Q: The target is an acyl carrier protein from Cytophagales: MNVISTYKRIITVFQQYGIKTTGIKKFATFYNDLKMDPVFVMGLIFELELVAKRELVDDQIAMVDSPAQLVTLLINARSENNMLL

The starting nanobody, numbered sequentially along its chain, is: EVQLVESGGGLVQPGGSLRLSCAASGFTVSDYFVGWFRQAPGQEREFVALIGPSDGSTDYSDSARGRFTISRDNAKNTVYLQMNSLKPEDTGVYFCAARSRPIIAGGVTRVYWGQGTQVTVSS

A: Every structure and every effect on binding described here is computed, not measured.

Q: Does F33M+I104M+T109S in the nanobody reduce binding to the target?

A: Yes, predicted binding falls sharply, and the starting design remains the parent sequence. There, binder F33 in CDR1 rests on target P38, V39 and M42, while in CDR3, T109 hydrogen-bonds to target D58 and I104 has no steady partner. The variant has no reliable pose. Losing the aromatic ring may matter, but these changes cannot be separated.

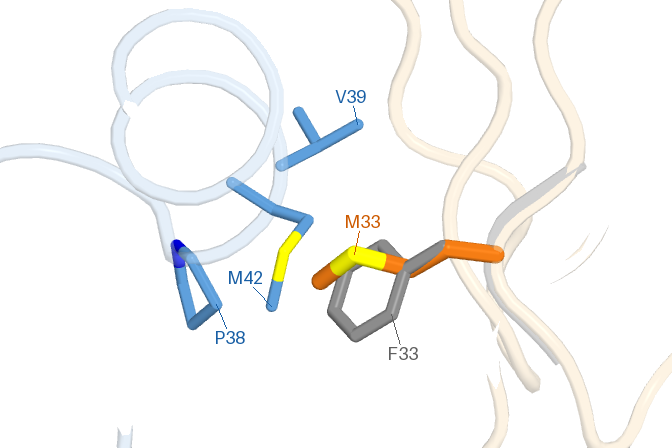
F33M is overlaid on the parent's pose, with the old side chain gray, the new one orange, and target P38, V39 and M42 blue. Here and below, any dashes link polar atoms that lie close in one sampled model; the description keeps to bonds found in a majority of the models.

Q: Will the target be bound less tightly after S57P+R99L+I104T?

A: Yes, far less tightly in the prediction, which finds no convincing placement. Binder S57 in CDR2 hydrogen-bonds to target D37, and R99 in CDR3 lies against target M42 and F46 while forming a salt bridge with E49. Proline lacks serine's hydroxyl and leucine lacks arginine's charge, so either could be costly.

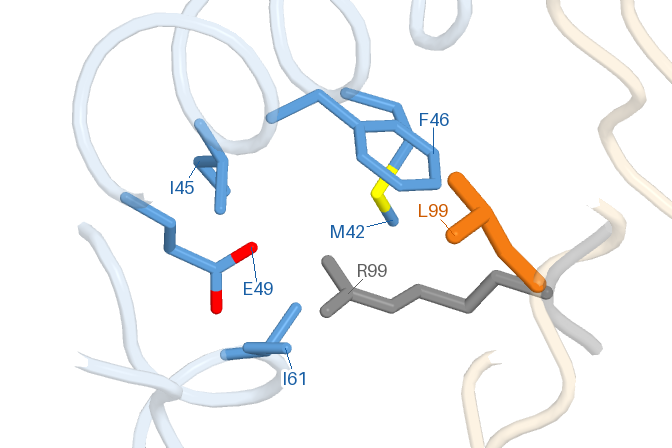
R99L is overlaid on the parent's pose near target M42, F46 and E49.

Q: Would G106S likely compromise the binder's hold on the target?

A: Unlikely; the predicted hold tightens greatly, and this becomes the parent sequence. Glycine and serine alike only graze target D59, but their CDR3 neighbors adjust. Binder V108 gains a backbone hydrogen bond and R110 a salt bridge, both with target D58, while T109 loses its backbone bond there and meets target E55. Serine, being less flexible, may steady the loop.

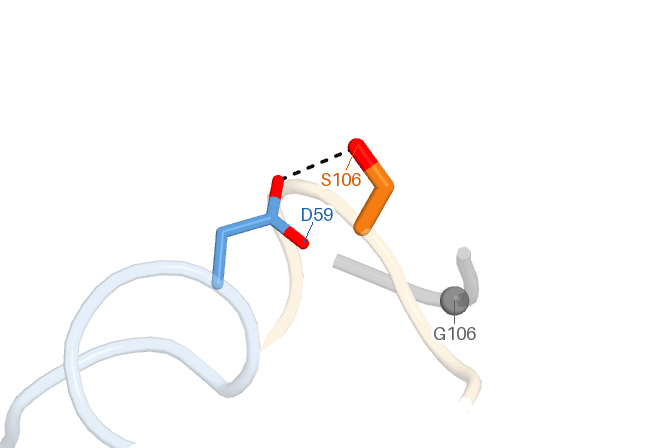
G106S is shown beside target D59.

Q: Which direction does binding move with S57D+D59T+S106H?

A: Steeply downward, by prediction, and no trustworthy pose remains. The binder's own D59, in CDR2, hydrogen-bonds to target Y17 and touches V39 and F40, an arrangement threonine may not reproduce. Aspartate at binder position 57 could also repel target D37, and histidine adds bulk where serine only skims the target.

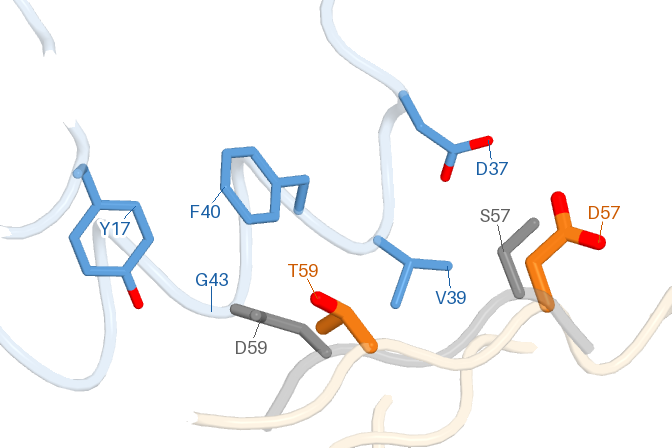
D59T and S57D are shown with target Y17, D37, V39 and F40.

Q: Does P102E reduce the binder's affinity for the target?

A: No, predicted affinity seems steady, though the change is not kept. The CDR3 proline touches target I61 and A62, whereas glutamate finds no lasting partner. Binder R110 also loses its salt bridge with target D58, so neither that bridge nor the proline's packing appears essential.

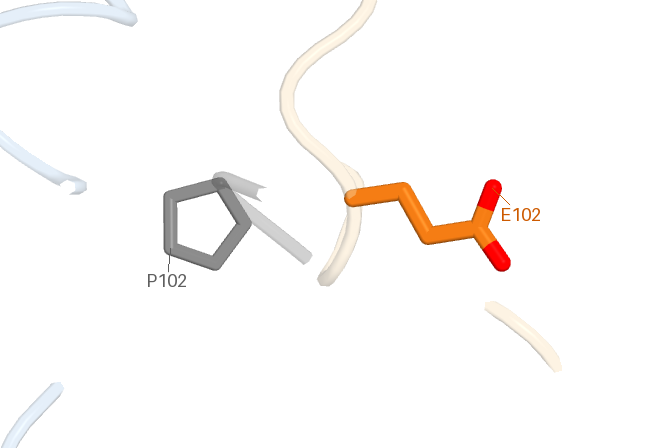
P102E is shown with the old binder laid onto the new pose.

Q: Does S57N+R101D+V111A leave the binder's affinity intact?

A: Predicted affinity actually increases, and all three changes enter the parent sequence. Binder N57 keeps the hydrogen bond to target D37 and the contact with V39, and its longer side chain now also packs against D37. Binder A111 still touches target F46, and position 101 has no steady contact before or after.

Elsewhere, binder D55 no longer sits near the like charge of target D37, and a backbone bond from binder G107 to target D59 replaces that from V108 to target D58. Asparagine plausibly helps, but its share is unresolved.

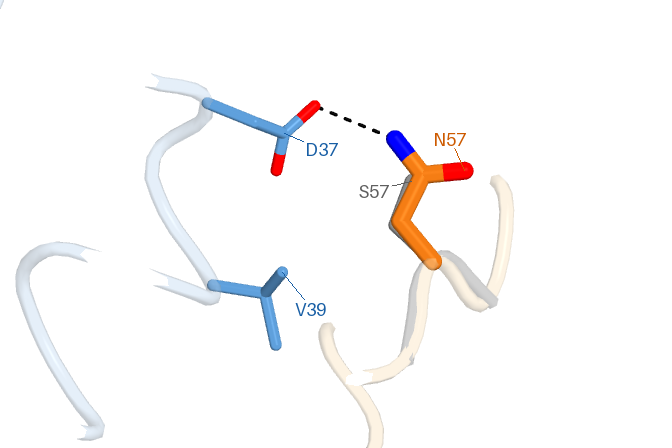
S57N is shown with target D37 and V39.

Q: Does D59L+R99G+S106T reduce binding to the target?

A: Yes, modelled binding drops severely, with no dependable pose. Leucine cannot make binder D59's hydrogen bond to target Y17. Glycine removes the whole R99 side chain, which spans target M42, F46 and I61 and pairs with E49. Either loss seems more serious than adding a methyl group at the lightly engaged S106.

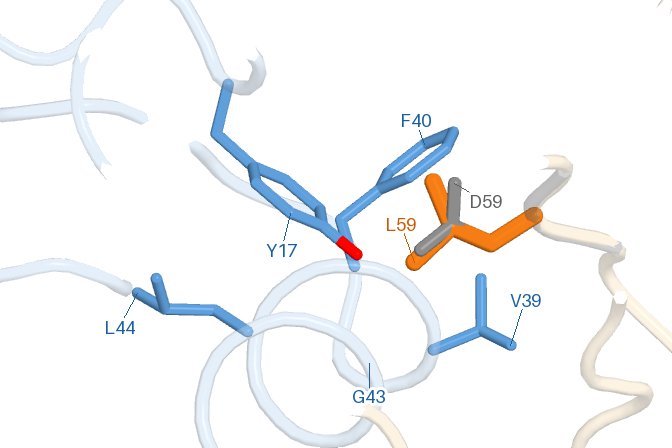
D59L is overlaid on the parent's pose near target Y17, V39 and F40.

Q: Will the target be bound less tightly after S100T+A105G+R110K?

A: No, about equally tightly in the model, and the parent sequence stands. Binder R110 now lies against target E55 and V57, with a salt bridge to E55, and the similarly charged lysine does the same. Binder position 100 still just brushes target D58. G105 loses most of alanine's contact with that aspartate, perhaps offset by new backbone hydrogen bonds to it from binder S106 and G107.

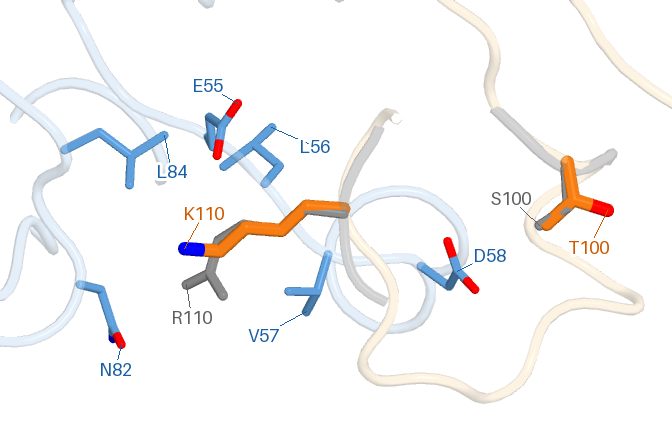
R110K and S100T are shown with target E55, V57 and D58.

Q: Would F33Y+S100T+T109S likely compromise the binder's hold?

A: Unlikely; the predicted hold stays about the same, and nothing is carried forward. Tyrosine keeps an aromatic ring against target V39 and M42, though the P38 contact lapses. Binder position 109 bonds to target D58 backbone to backbone, which serine does as threonine did, and position 100 stays marginal.

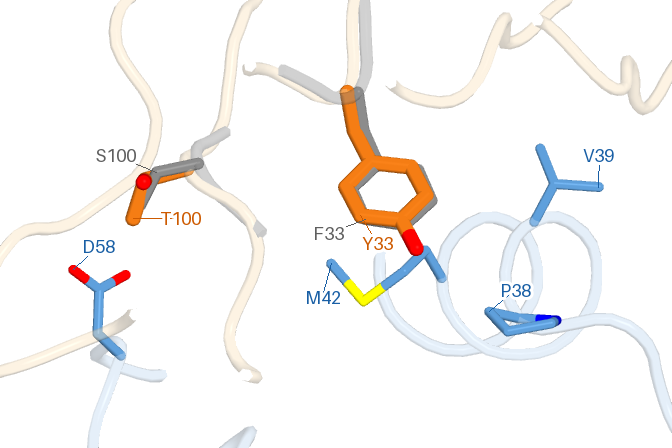
F33Y and S100T are shown with target P38, V39, M42 and D58.

Q: Which direction does binding move with F33V+I51M+R110V?

A: Far downward in the prediction, which cannot place the binder with confidence. Valine at binder position 33 offers less surface to target P38, V39 and M42, and at 110 it cannot pair with target E55. Binder I51 hardly reaches target V39, so its contacts say little about methionine's effect.

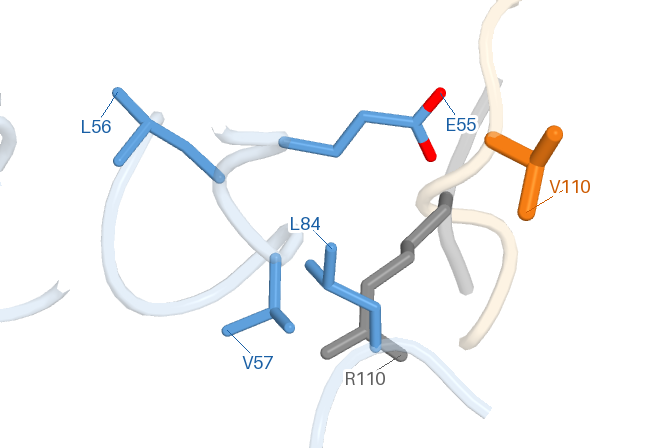
R110V is shown with target E55, L56 and V57.

Q: Does F33I alone reduce the binder's affinity?

A: Yes, predicted affinity seems to decrease greatly, and this single change is enough to lose a reliable pose. Isoleucine is hydrophobic too, but it is shorter and branches near the backbone. Since tyrosine is tolerated, the target's P38, V39 and M42 patch appears to favor a broad, flat ring.

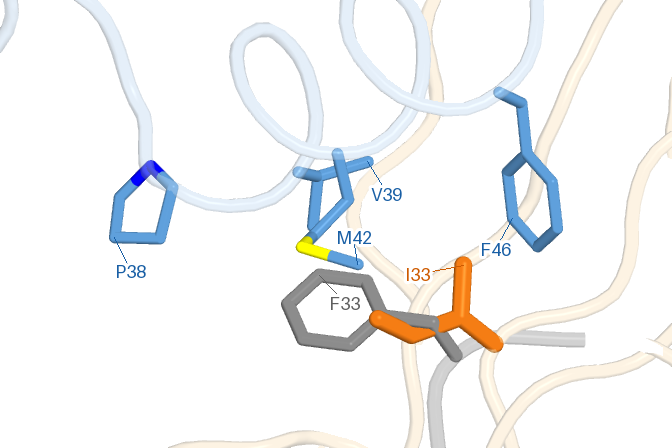
F33I is shown with target P38, V39, M42 and F46.

Q: Does F33Y+R99L+T109M leave affinity intact?

A: No, computed affinity drops heavily, and the pose becomes uncertain. Tyrosine appears in an earlier neutral variant, so suspicion falls on the other changes. Leucine cannot replace binder R99's salt bridge to target E49, and methionine might crowd the spot where binder T109's backbone meets target D58.

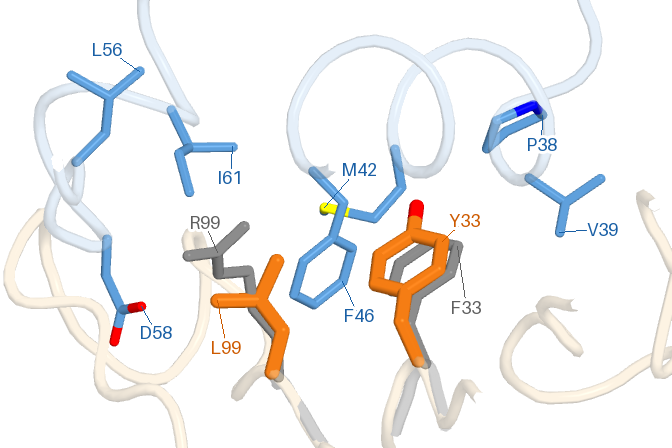
R99L and F33Y are overlaid on the parent's pose near target P38, V39, M42 and F46.

Q: Does P102V+I103V+R110K reduce binding to the target?

A: No, it increases predicted binding, and the variant becomes the parent sequence. Binder V102 gives up proline's contacts with target M42, I61 and A62 and only grazes D58. However, V103 settles against target D58 and D59, where isoleucine had no steady contact, and binder I104 gains a backbone hydrogen bond to target D58. K110 preserves the salt bridge to target E55. The gain may reflect CDR3 reseating along this acidic stretch, though no one change can be credited.

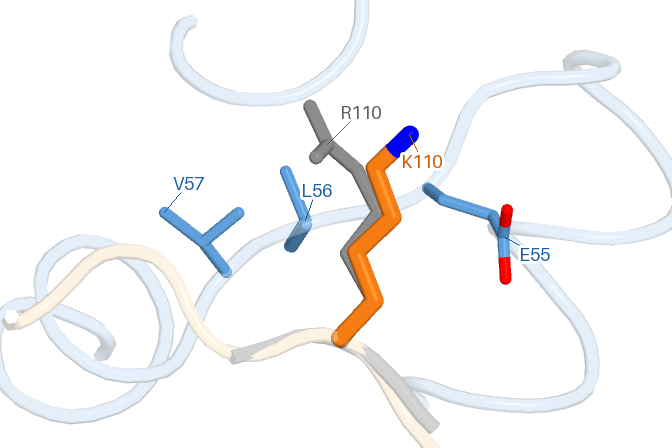
R110K is shown with target E55, L56 and V57.

Q: Will the target be bound less tightly after F33L+R99S+T109M?

A: Yes, much less tightly by prediction, with no credible pose. Leucine removes the ring facing target P38, V39 and M42. Serine has neither arginine's reach across target M42, F46 and I61 nor its charge for E49. Methionine again adds bulk where the binder's backbone bonds to target D58, so any of the three could contribute.

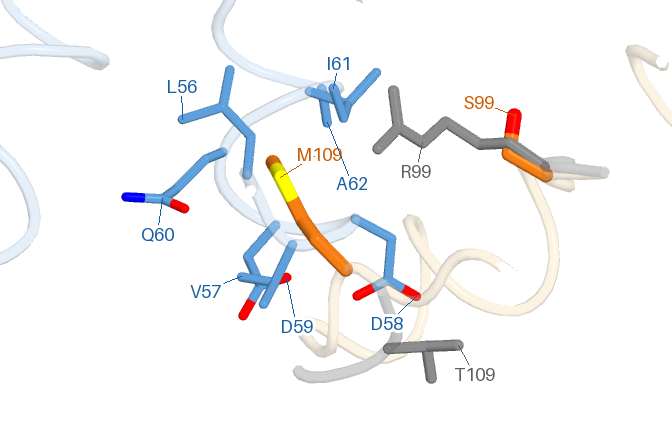
R99S and T109M are overlaid on the parent's pose near target V57, D58 and I61.

Q: Would G52L+D55N+N57D likely compromise the binder's hold?

A: Yes, the modelled hold is badly compromised, and no clear placement emerges. Binder N57 hydrogen-bonds to target D37; aspartate has a similar shape but would bring two negative charges together. Leucine may also be too large where binder G52 sits near target V39. Binder D55 has no steady contact to lose.

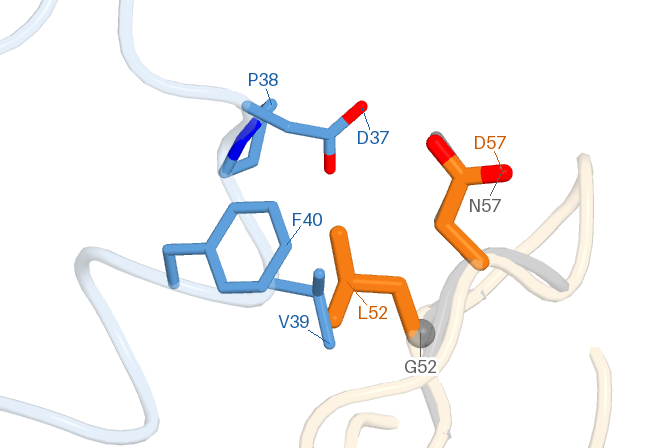
N57D and G52L are overlaid on the parent's pose near target D37, P38 and V39.

Q: Which direction does binding move with F33S+N57S+T109R?

A: Sharply downward in the model, leaving the pose unresolved. Serine at binder position 33 removes the ring's packing, a likely cost given F33I. Serine at 57 bonds to target D37 in earlier parents, so it seems a lesser suspect. Arginine at 109 might disturb the backbone bonds to target D58.

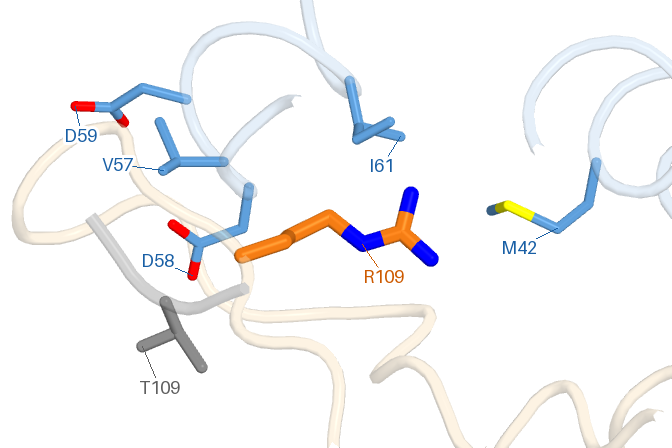
T109R is overlaid on the parent's pose near target M42, D58 and I61.

Q: Does R99Y+V102I+T109R reduce the binder's affinity?

A: Yes, predicted affinity seems to decrease greatly, and the pose shifts. Of arginine's contacts, binder Y99 keeps only target F46, while I102, like valine, merely brushes target D58. Binder R109 takes over the salt bridge to target E49 and touches F46, D58 and I61, but loses threonine's backbone bonds. Binder V103's packing and G107's bond to target D59 also disappear. Supplying the charge from another position apparently cannot make up for these losses.

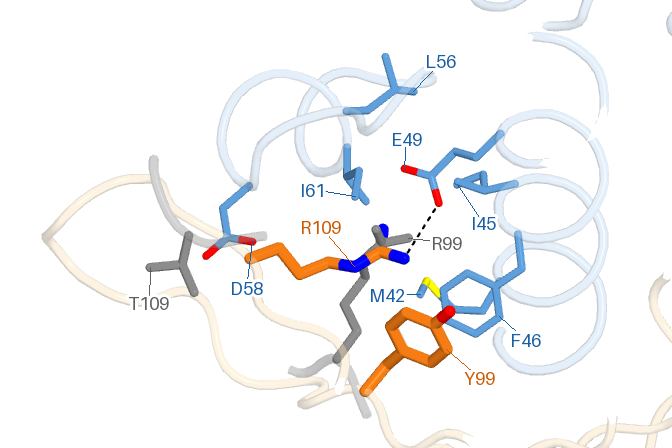
T109R and R99Y are shown with target F46, E49, D58 and I61.

Q: Does I51V+N57S+R99T leave affinity intact?

A: No, expected affinity drops steeply, without a well-defined pose. Threonine is short and neutral, so it probably cannot cover target M42, F46 and I61 or pair with E49 as binder R99 does. Serine may give up N57's extra packing against target D37, while binder I51 has little direct contact to lose.

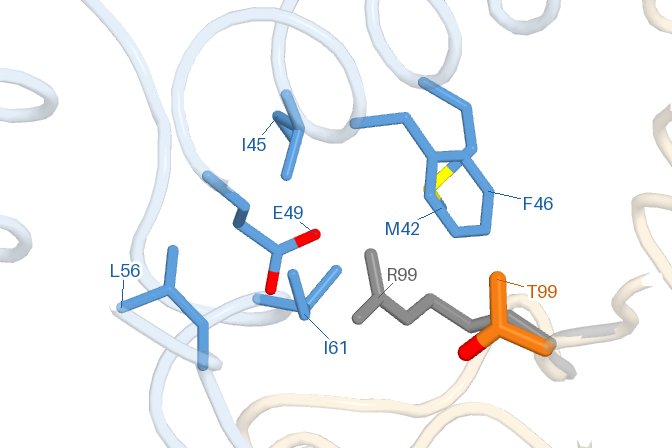
R99T is overlaid on the parent's pose near target M42, F46, E49 and I61.

Q: Which design comes out best overall?

A: The one carrying S57N+R101D+P102V+I103V+G106S+R110K+V111A, which is predicted to bind far better than the start: EVQLVESGGGLVQPGGSLRLSCAASGFTVSDYFVGWFRQAPGQEREFVALIGPSDGNTDYSDSARGRFTISRDNAKNTVYLQMNSLKPEDTGVYFCAARSDVVIASGVTKAYWGQGTQVTVSS

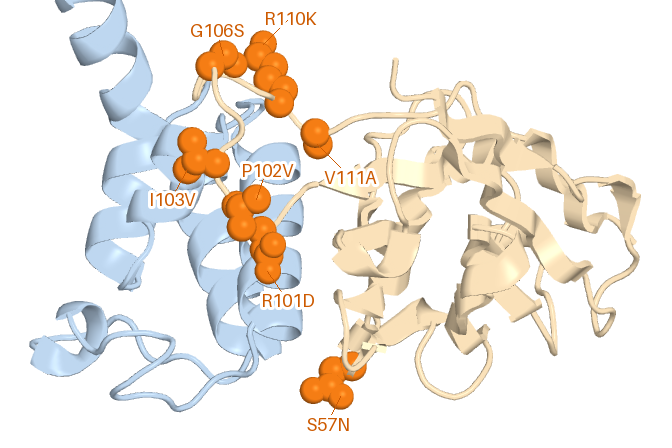
The final complex is shown with the target pale blue, the binder pale orange, and side chains that differ from the start as orange spheres.

Q: What does this target want from a binder?

A: The predictions favor hydrophobic cover for its helical surface, with polar partners around it. Binder position 33 suits an aromatic ring, phenylalanine or tyrosine, against target V39 and M42. Position 99 appears to need arginine, which combines packing with a salt bridge to target E49; every variant replacing it fares far worse, though always with other changes present. Binder F37 and L50 also cover target F46, and binder E44 pairs with target R9 and K53, but these positions are never varied.

At the edges, the favored design has a neutral hydrogen-bonding asparagine at 57 for target D37, aspartate at 59 for target Y17, and a positive charge at 110 for target E55. CDR3 grips target D58 and D59 largely through its backbone, so loop shape seems important. Serine is favored over glycine at 106, valine fits at 103, and a small threonine or serine suits 109, while 102 is more forgiving.

The predictions argue against losing the ring at 33 or the arginine at 99. Less certainly, since the changes come in groups, they disfavor a negative charge at 57, replacing binder D59, and bulky side chains at 52 or 109.